User: The target is cytochrome c from a Gemmatimonadota bacterium: MAPIQSVAQEQEEEVPPAIEYRQSVMSAIAANRALLNAVIDDEVPYRNHLLAHAVSLNRLAVLAADIFPAGSGGDASRAKDEIWEDVEEFKAGLTAFQDASSELLESVYTGDLTAIQDAVGSVGSTCGGCHRPFRKPAN
The starting design is a 64-residue minibinder: MSYEDIFRELFRKIVSNPDEPLTADELSRLRQAYQAAVDTGDPAKTERAAFLYNAMMNESEARQ

The two are predicted to dock like this:
């Protein structure tokens, strides 16, 4: 009556859905940062998109707290075990990213491109600060 | 209420309620605030107001 468990185990062996979802969220964050950088560096003319990208990034930053459930590490994941061992340090990194994302959103109100550029840079610094201690090197 | 107060209020709504577009009345107020900034004759105020107006219009349209 219930062959569903066999299907779920096959998916976990290939790439567990939780890990694939986390990677997609991280890709979306990277894409939003790329969009912000392209606009603030005057590579494209779409300054009216800055608020939309800042809102999107802030929404993604909220999701970041949810996407590291226990047991979602392992060989298929770039997440280090320290995420689940040094929980307070990892949560501090997430909070720094969320706070920087919120400050970026607020900086858009200034209309000051230099202030917005600085806020985008601060978001980037939080990404590196979390990735070095908690992310495995690329294969 | 000054045009700057209107910009601040509508911006706060947009960032605090990310799934809600501005209402027709709020869009009308936004346009009036933009025009008031232009009417000051100050190029810096006009440039900032144009930026905020276009950014909030774009985000509100994306939410519909």
């Amino acid at each position: 009556m219930a062959p569903i468990q066999s299907v779920a185990q096959e998916q976990e062996e290939e790439v567990p859905p939780a890990i694939e979802y986390r990677q997609s969220v991280m890709s979306a964050i990277a894409a939003n940062r790329a969009l912000l950088n392209a606009v603030i560096d005057d590579e494209v003319p779409y300054r009216n998109h800055l608020l939309a990208h800042a809102v999107s990034l802030n929404r993604l930053a909220v999701l970041a707290a949810d996407i590291f459930p226990a047991g979602s590490g392992g060989d298929a994941s770039r997440a280090k075990d320290e995420i689940w061992e040094d929980v307070e340090e990892f949560k501090a990194g997430l909070t720094a990213f969320q706070d920087a994302s919120s400050e970026l959103l607020e900086s858009v109100y200034t209309g000051d491109l230099t202030a917005i550029q600085d806020a985008v840079g601060s978001v980037g610094s939080t990404c590196g600060g979390c990735h070095r201690p908690f992310r495995k090197p690329a294969n | 209420m000054s045009y700057e107060d209107i910009f601040r209020e509508l911006f706060r709504k947009i960032v605090s309620n990310p799934d809600e577009p501005l209402t027709a009345d709020e869009l009308s107020r936004l346009r009036q605030a933009y025009q008031a900034a232009v009417d000051t004759g100050d190029p810096a105020k006009t440039e900032r107001a144009a930026f905020l107006y276009n950014a909030m219009m774009n985000e509100s349209e994306a939410r519909q």
How does it sit?

Reply: Every structure and outcome here is a prediction from a modeled complex, not a measurement. Residues are the binder's unless I call them the target's. From helix 1, R8, F11 and V15 lie across target L51, L105, V108 and Y109. In the following loop, P18 and D19 meet target R59. Helix 3 runs from R48, beside target Y109 and T110, through F51, L52, A55 and N58 to E59, against target L51, A52 and V55.

User: Is binding better after E4→G and F11→T, or not?

Reply: Not. It's predicted to be far worse, with no reliable placement. E4 only grazes target Y109, but F11 covers target L51, V108 and Y109. Small, polar threonine probably leaves that hydrophobic patch exposed, and glycine may loosen the helix.

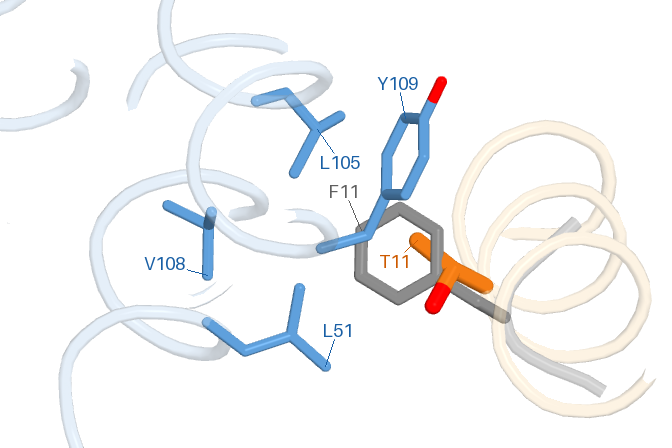
F11→T near target L51, L105, V108 and Y109, with the old side chain gray, the new one orange and target residues blue. Each close-up shows one of several predicted models, with close polar atoms joined by dashes; a bond that most other predictions lack is treated as absent in the text.

User: Is the A62→Q variant predicted to be the better binder?

Reply: Yes, predicted better, and it becomes the parent sequence. Neither side chain touches the target consistently, so contacts don't explain the gain.

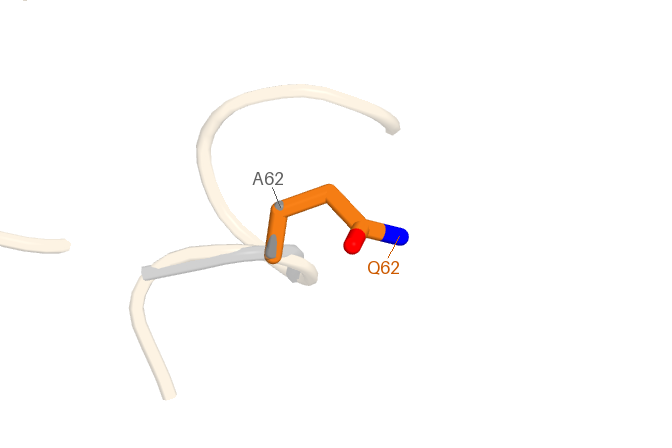
A62→Q, with no target residue close enough to draw.

User: What happens to binding with A55→T and Q62→L?

Reply: It is predicted to go up, and both edits carry forward. Alanine rests on target L51, while threonine packs against target N48 and L51 and hydrogen-bonds to their backbones. L62 just brushes target A52. Either edit could be responsible.

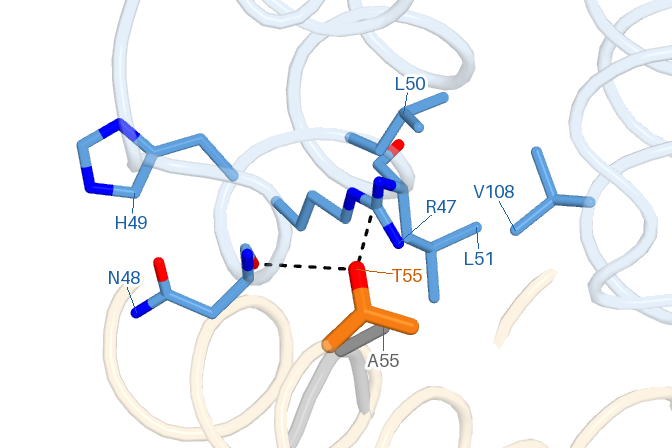
A55→T beside target N48, L50 and L51.

User: Do F11→L, D19→N, R48→I and R63→F cost us anything?

Reply: Yes, a large predicted loss, with no dependable pose. The edits remove F11's ring, D19's charge opposite target R59, and R48's hydrogen bonds to the backbone of target Y109 and T110. R63 hardly touches the target. Their effects can't be separated.

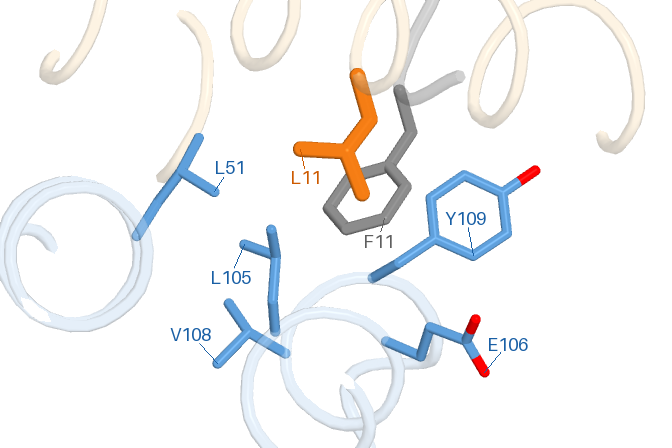
F11→L facing target L51, V108 and Y109.

User: Describe how the variant with F7→E and T55→W binds compared with the parent sequence.

Reply: Far more weakly, by prediction, with no convincing placement. Tryptophan may be too bulky where T55 meets the target backbone, and glutamate puts a charge where F7 skims target Y109.

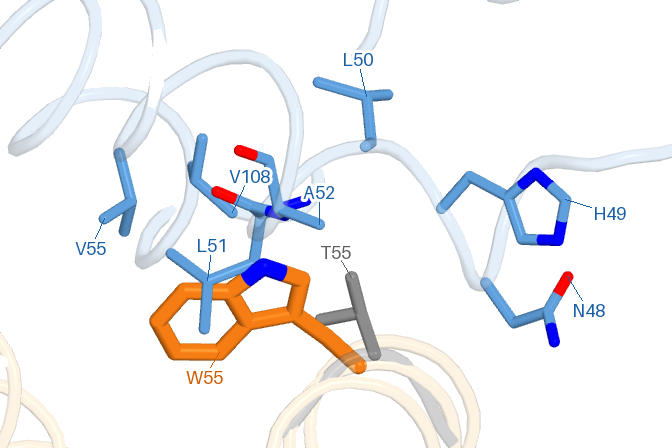
T55→W near target N48 and L51, laid onto the parent's pose.

User: Would F11→L with E59→M hurt the binder's grip?

Reply: Yes, it is predicted to weaken greatly. L11 keeps target Y109 but loses target L51 and V108, while M59 keeps target L51 but loses target V55. The binder shifts, and V15 leaves target L105. Leucine seems unable to span the patch as the ring does.

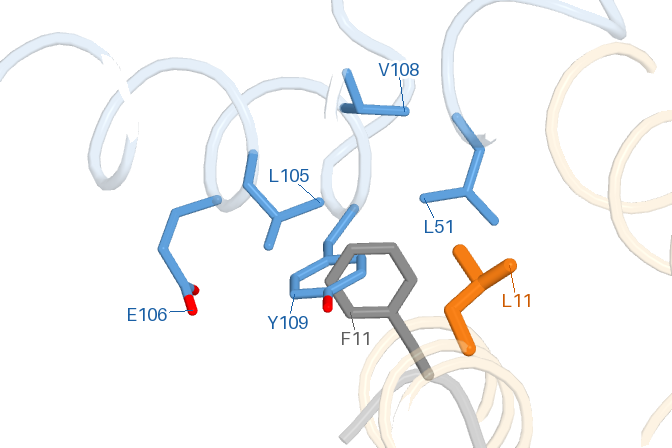
F11→L with target L51, L105, V108 and Y109.

User: Is binding better after R8→E and L52→M?

Reply: No, it's predicted to be much worse. Both positions still lie against target Y109, but the backbone hydrogen bonds from positions 4 and 8 to that tyrosine, present in the parent, disappear. Reversing the charge near target E106 may contribute.

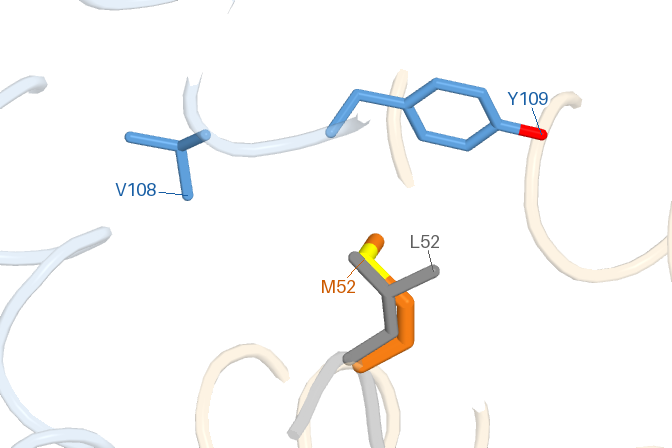
L52→M beside target V108 and Y109.

User: Is the variant with E4→Q, P18→E, R48→A and N58→F the better binder?

Reply: No, predicted far worse. E18 forms a salt bridge with target R59 as D19 loses its own, and F58 lies against target N48 and H49. Positions 4, 48 and 58 lose their hydrogen bonds, F11 leaves target V108, and V15 leaves target L105. The new contacts apparently can't offset these losses.

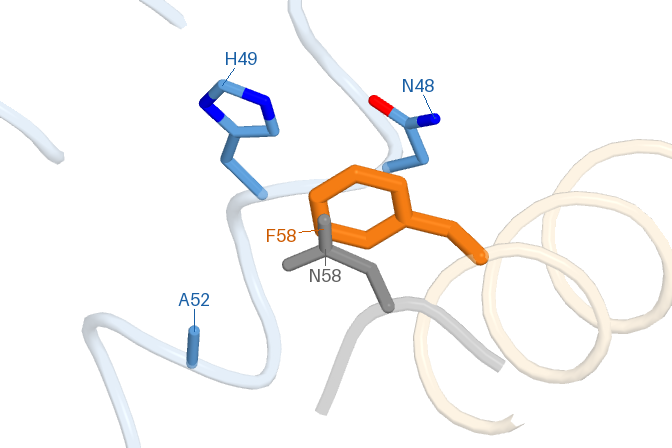
N58→F near target N48, H49 and A52.

User: What happens with F11→Y, E47→D, F51→Y and M56→I?

Reply: Predicted binding goes down. Y11 keeps its packing, and both new hydroxyls hydrogen-bond to the target backbone. Y51, however, gives up packing on target L50 and V108, and T55 loses target N48. D47 and I56 make no lasting contact. Polar bonds may be a poor trade for hydrophobic fit here.

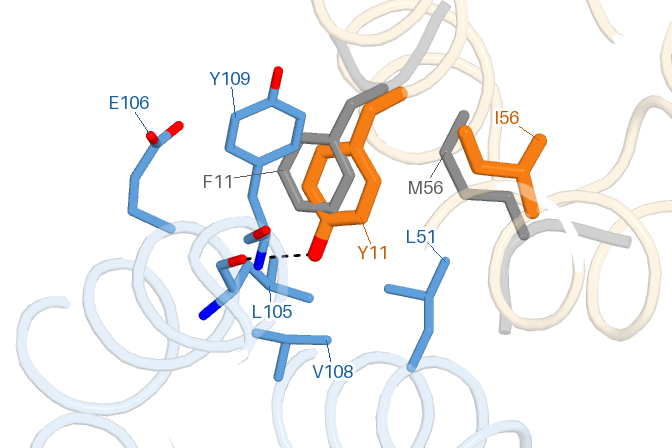
F11→Y and M56→I near target L51, V108 and Y109.

User: Do V15→L and F51→W cost us anything?

Reply: Yes, the predicted loss is large, and no trustworthy pose emerges. V15 sits on target L105, and F51 against target L50, V108 and G111. Both replacements are larger, so crowding is plausible.

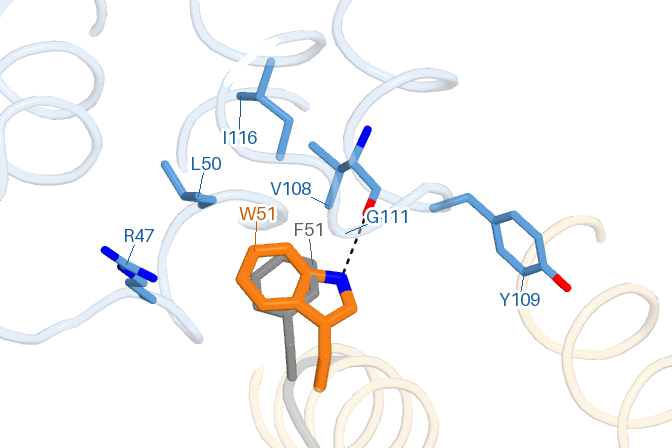
F51→W among target L50, V108 and G111.

User: How does the variant with F7→A, F11→V, L52→I and R63→W compare?

Reply: It is predicted to bind far more weakly, without a reliable pose. Positions 7, 11 and 52 surround target Y109, so removing two rings and reshaping the leucine probably dismantles its seat. R63 only brushes target V55.

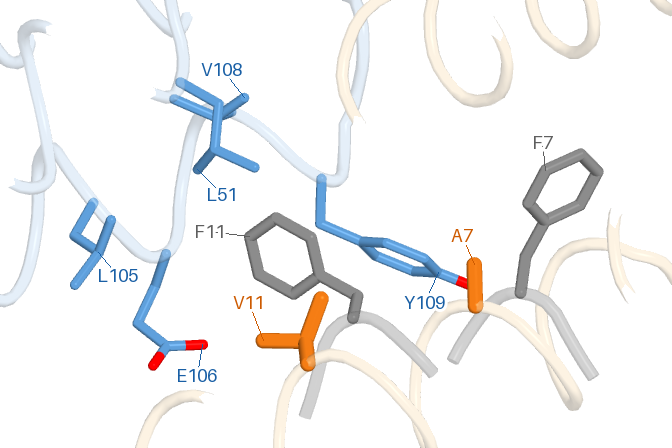
F11→V and F7→A near target L51, V108 and Y109, laid onto the parent's pose.

User: Would P18→Y, E47→Q, L52→P and N58→M hurt the grip?

Reply: Yes, severely in the prediction, which leaves the placement uncertain. Proline is a natural suspect, since it replaces a contact with target Y109 and tends to break helices. Methionine also lacks the amide that N58 offers to target N48.

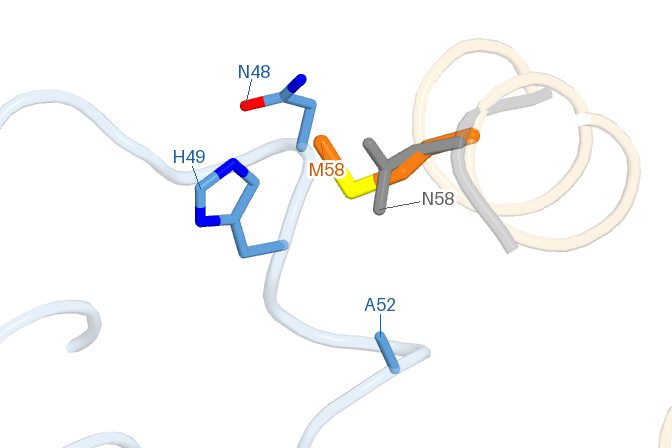
N58→M near target N48, H49 and A52, laid onto the parent's pose.

User: Is binding better after E59→A?

Reply: Not better; it's predicted to be about unchanged, so the parent stays. Alanine keeps target L51 and trades target V55 for target A52. Glutamate's charge seems unnecessary on this nonpolar surface.

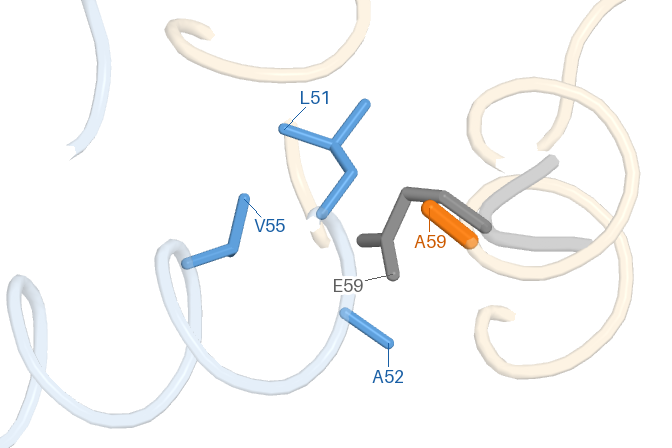
E59→A with target L51, A52 and V55.

User: Is the variant with F51→Y and L62→Y the better binder?

Reply: No, predicted far worse. Y51 again hydrogen-bonds to the backbone of target V108 and loses target L50, while Y62 makes no stable contact. F11 also slips off target V108, and E4 loses its bond to target Y109. The hydroxyl may be repositioning the ring.

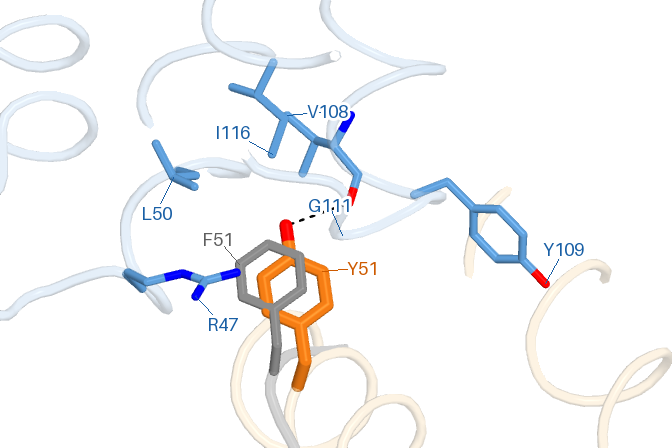
F51→Y with target L50, V108 and G111.

User: What happens with N17→Y, R48→K, N58→V and R63→Q?

Reply: Predicted binding goes up, and all four enter the parent sequence. K48 leans on target T110 and V58 on target N48, both without the earlier hydrogen bonds. Y17 and Q63 make no lasting contact, and the loop loses its bonds to target R59. Contacts don't explain the gain, but those polar links appear dispensable.

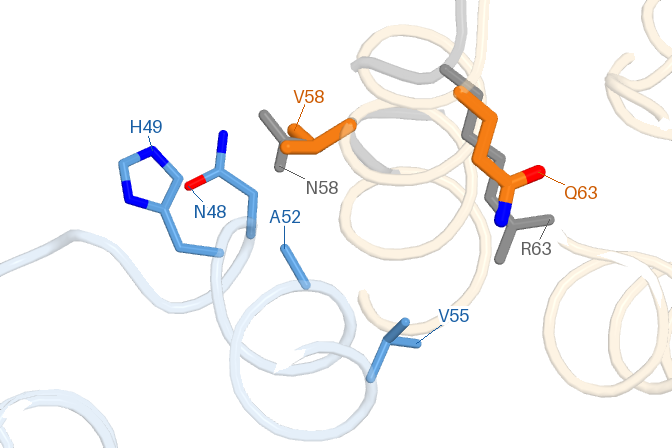
N58→V and R63→Q near target N48, H49, A52 and V55.

User: Do F11→Y, I14→V, F51→L and E59→I cost us anything?

Reply: Yes, predicted binding falls sharply, with no credible pose. Both phenylalanines flanking target V108 change at once, which probably matters more than the edits at I14 and E59 beside target L51.

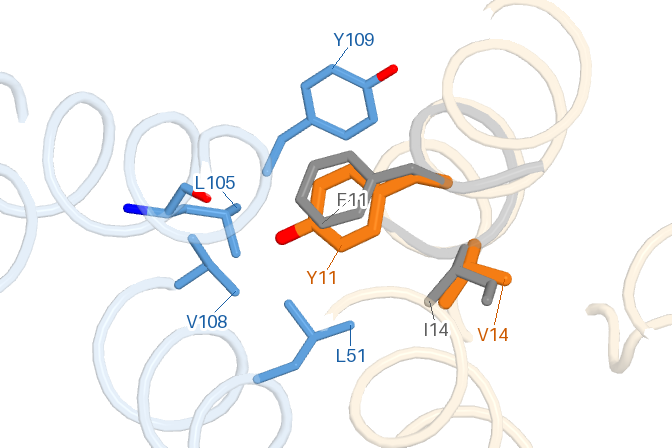
F11→Y and I14→V near target L51, V108 and Y109, laid onto the parent's pose.

User: How does the variant with N54→Q and T55→A compare?

Reply: It is predicted to bind about as the parent does, and isn't kept. Position 54 only grazes target N48 either way. A55 loses threonine's hydrogen bonds and most of its packing, so these seem inessential in this sequence.

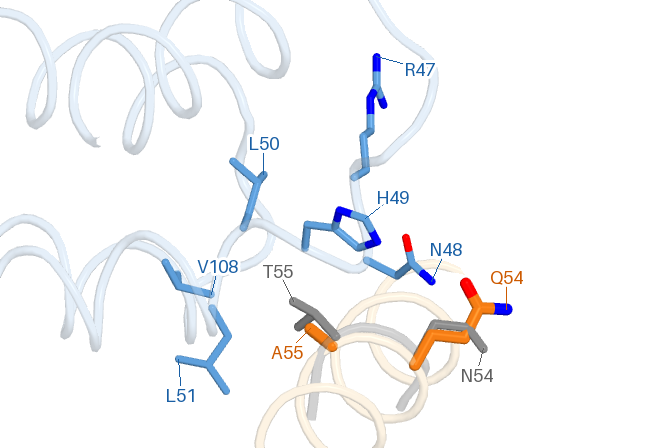
T55→A and N54→Q near target N48 and L51.

User: Would E59→A hurt the grip of this parent sequence?

Reply: No, predicted binding holds roughly steady, and the parent stays. Alanine again keeps target L51 and exchanges target V55 for target A52.

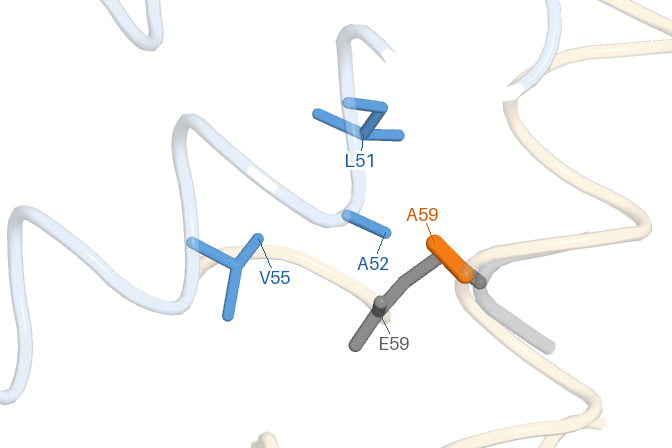
E59→A beside target L51, A52 and V55.

User: Is binding better after D5→E and F7→L?

Reply: No, it's predicted to be far worse. Position 5 stays clear of the target, and position 7 still skims target Y109. T55 loses its hydrogen bonds, but that was tolerated with T55→A, so contacts explain little. F7 may help support the binder's own fold.

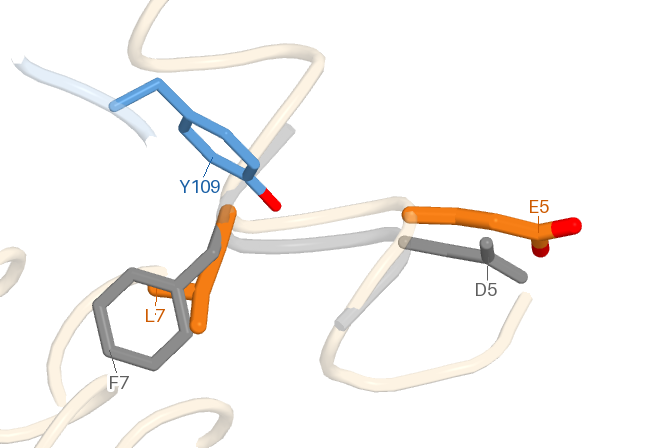
F7→L and D5→E, with target Y109.

User: Which design comes out best, and what does this target want?

Reply: The best carries N17→Y, R48→K, A55→T, N58→V, A62→L and R63→Q. Its interface is confidently modeled, and it is predicted to bind far better than the start: MSYEDIFRELFRKIVSYPDEPLTADELSRLRQAYQAAVDTGDPAKTEKAAFLYNTMMVESELQQ

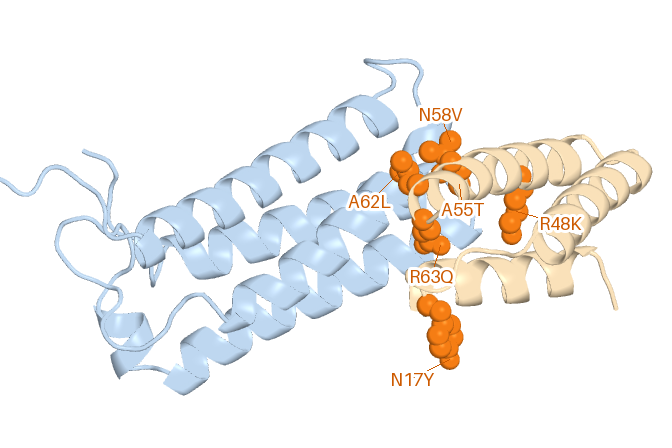
The final complex, with the target pale blue, the binder pale orange and side chains that differ from the start as orange spheres.

The predictions favor hydrophobic cover over target L50, L51, L105, V108 and Y109: phenylalanine at 11 and 51, valine at 15, and leucine at 52. They also favor keeping F7, along with E4 and R8 beside target Y109. Every variant altering these positions fares worse, though each carries several edits, so individual blame remains an inference.

The edges are more forgiving. Position 48 accepts lysine, 55 threonine or alanine, 58 valine, and 59 glutamate or alanine, and the salt bridge to target R59 appears optional. The predictions argue against shrinking F11, adding hydroxyls to the two central rings, putting tryptophan at 51 or 55, or placing proline in helix 3. Extra hydrogen bonds don't appear to make up for disturbed hydrophobic packing.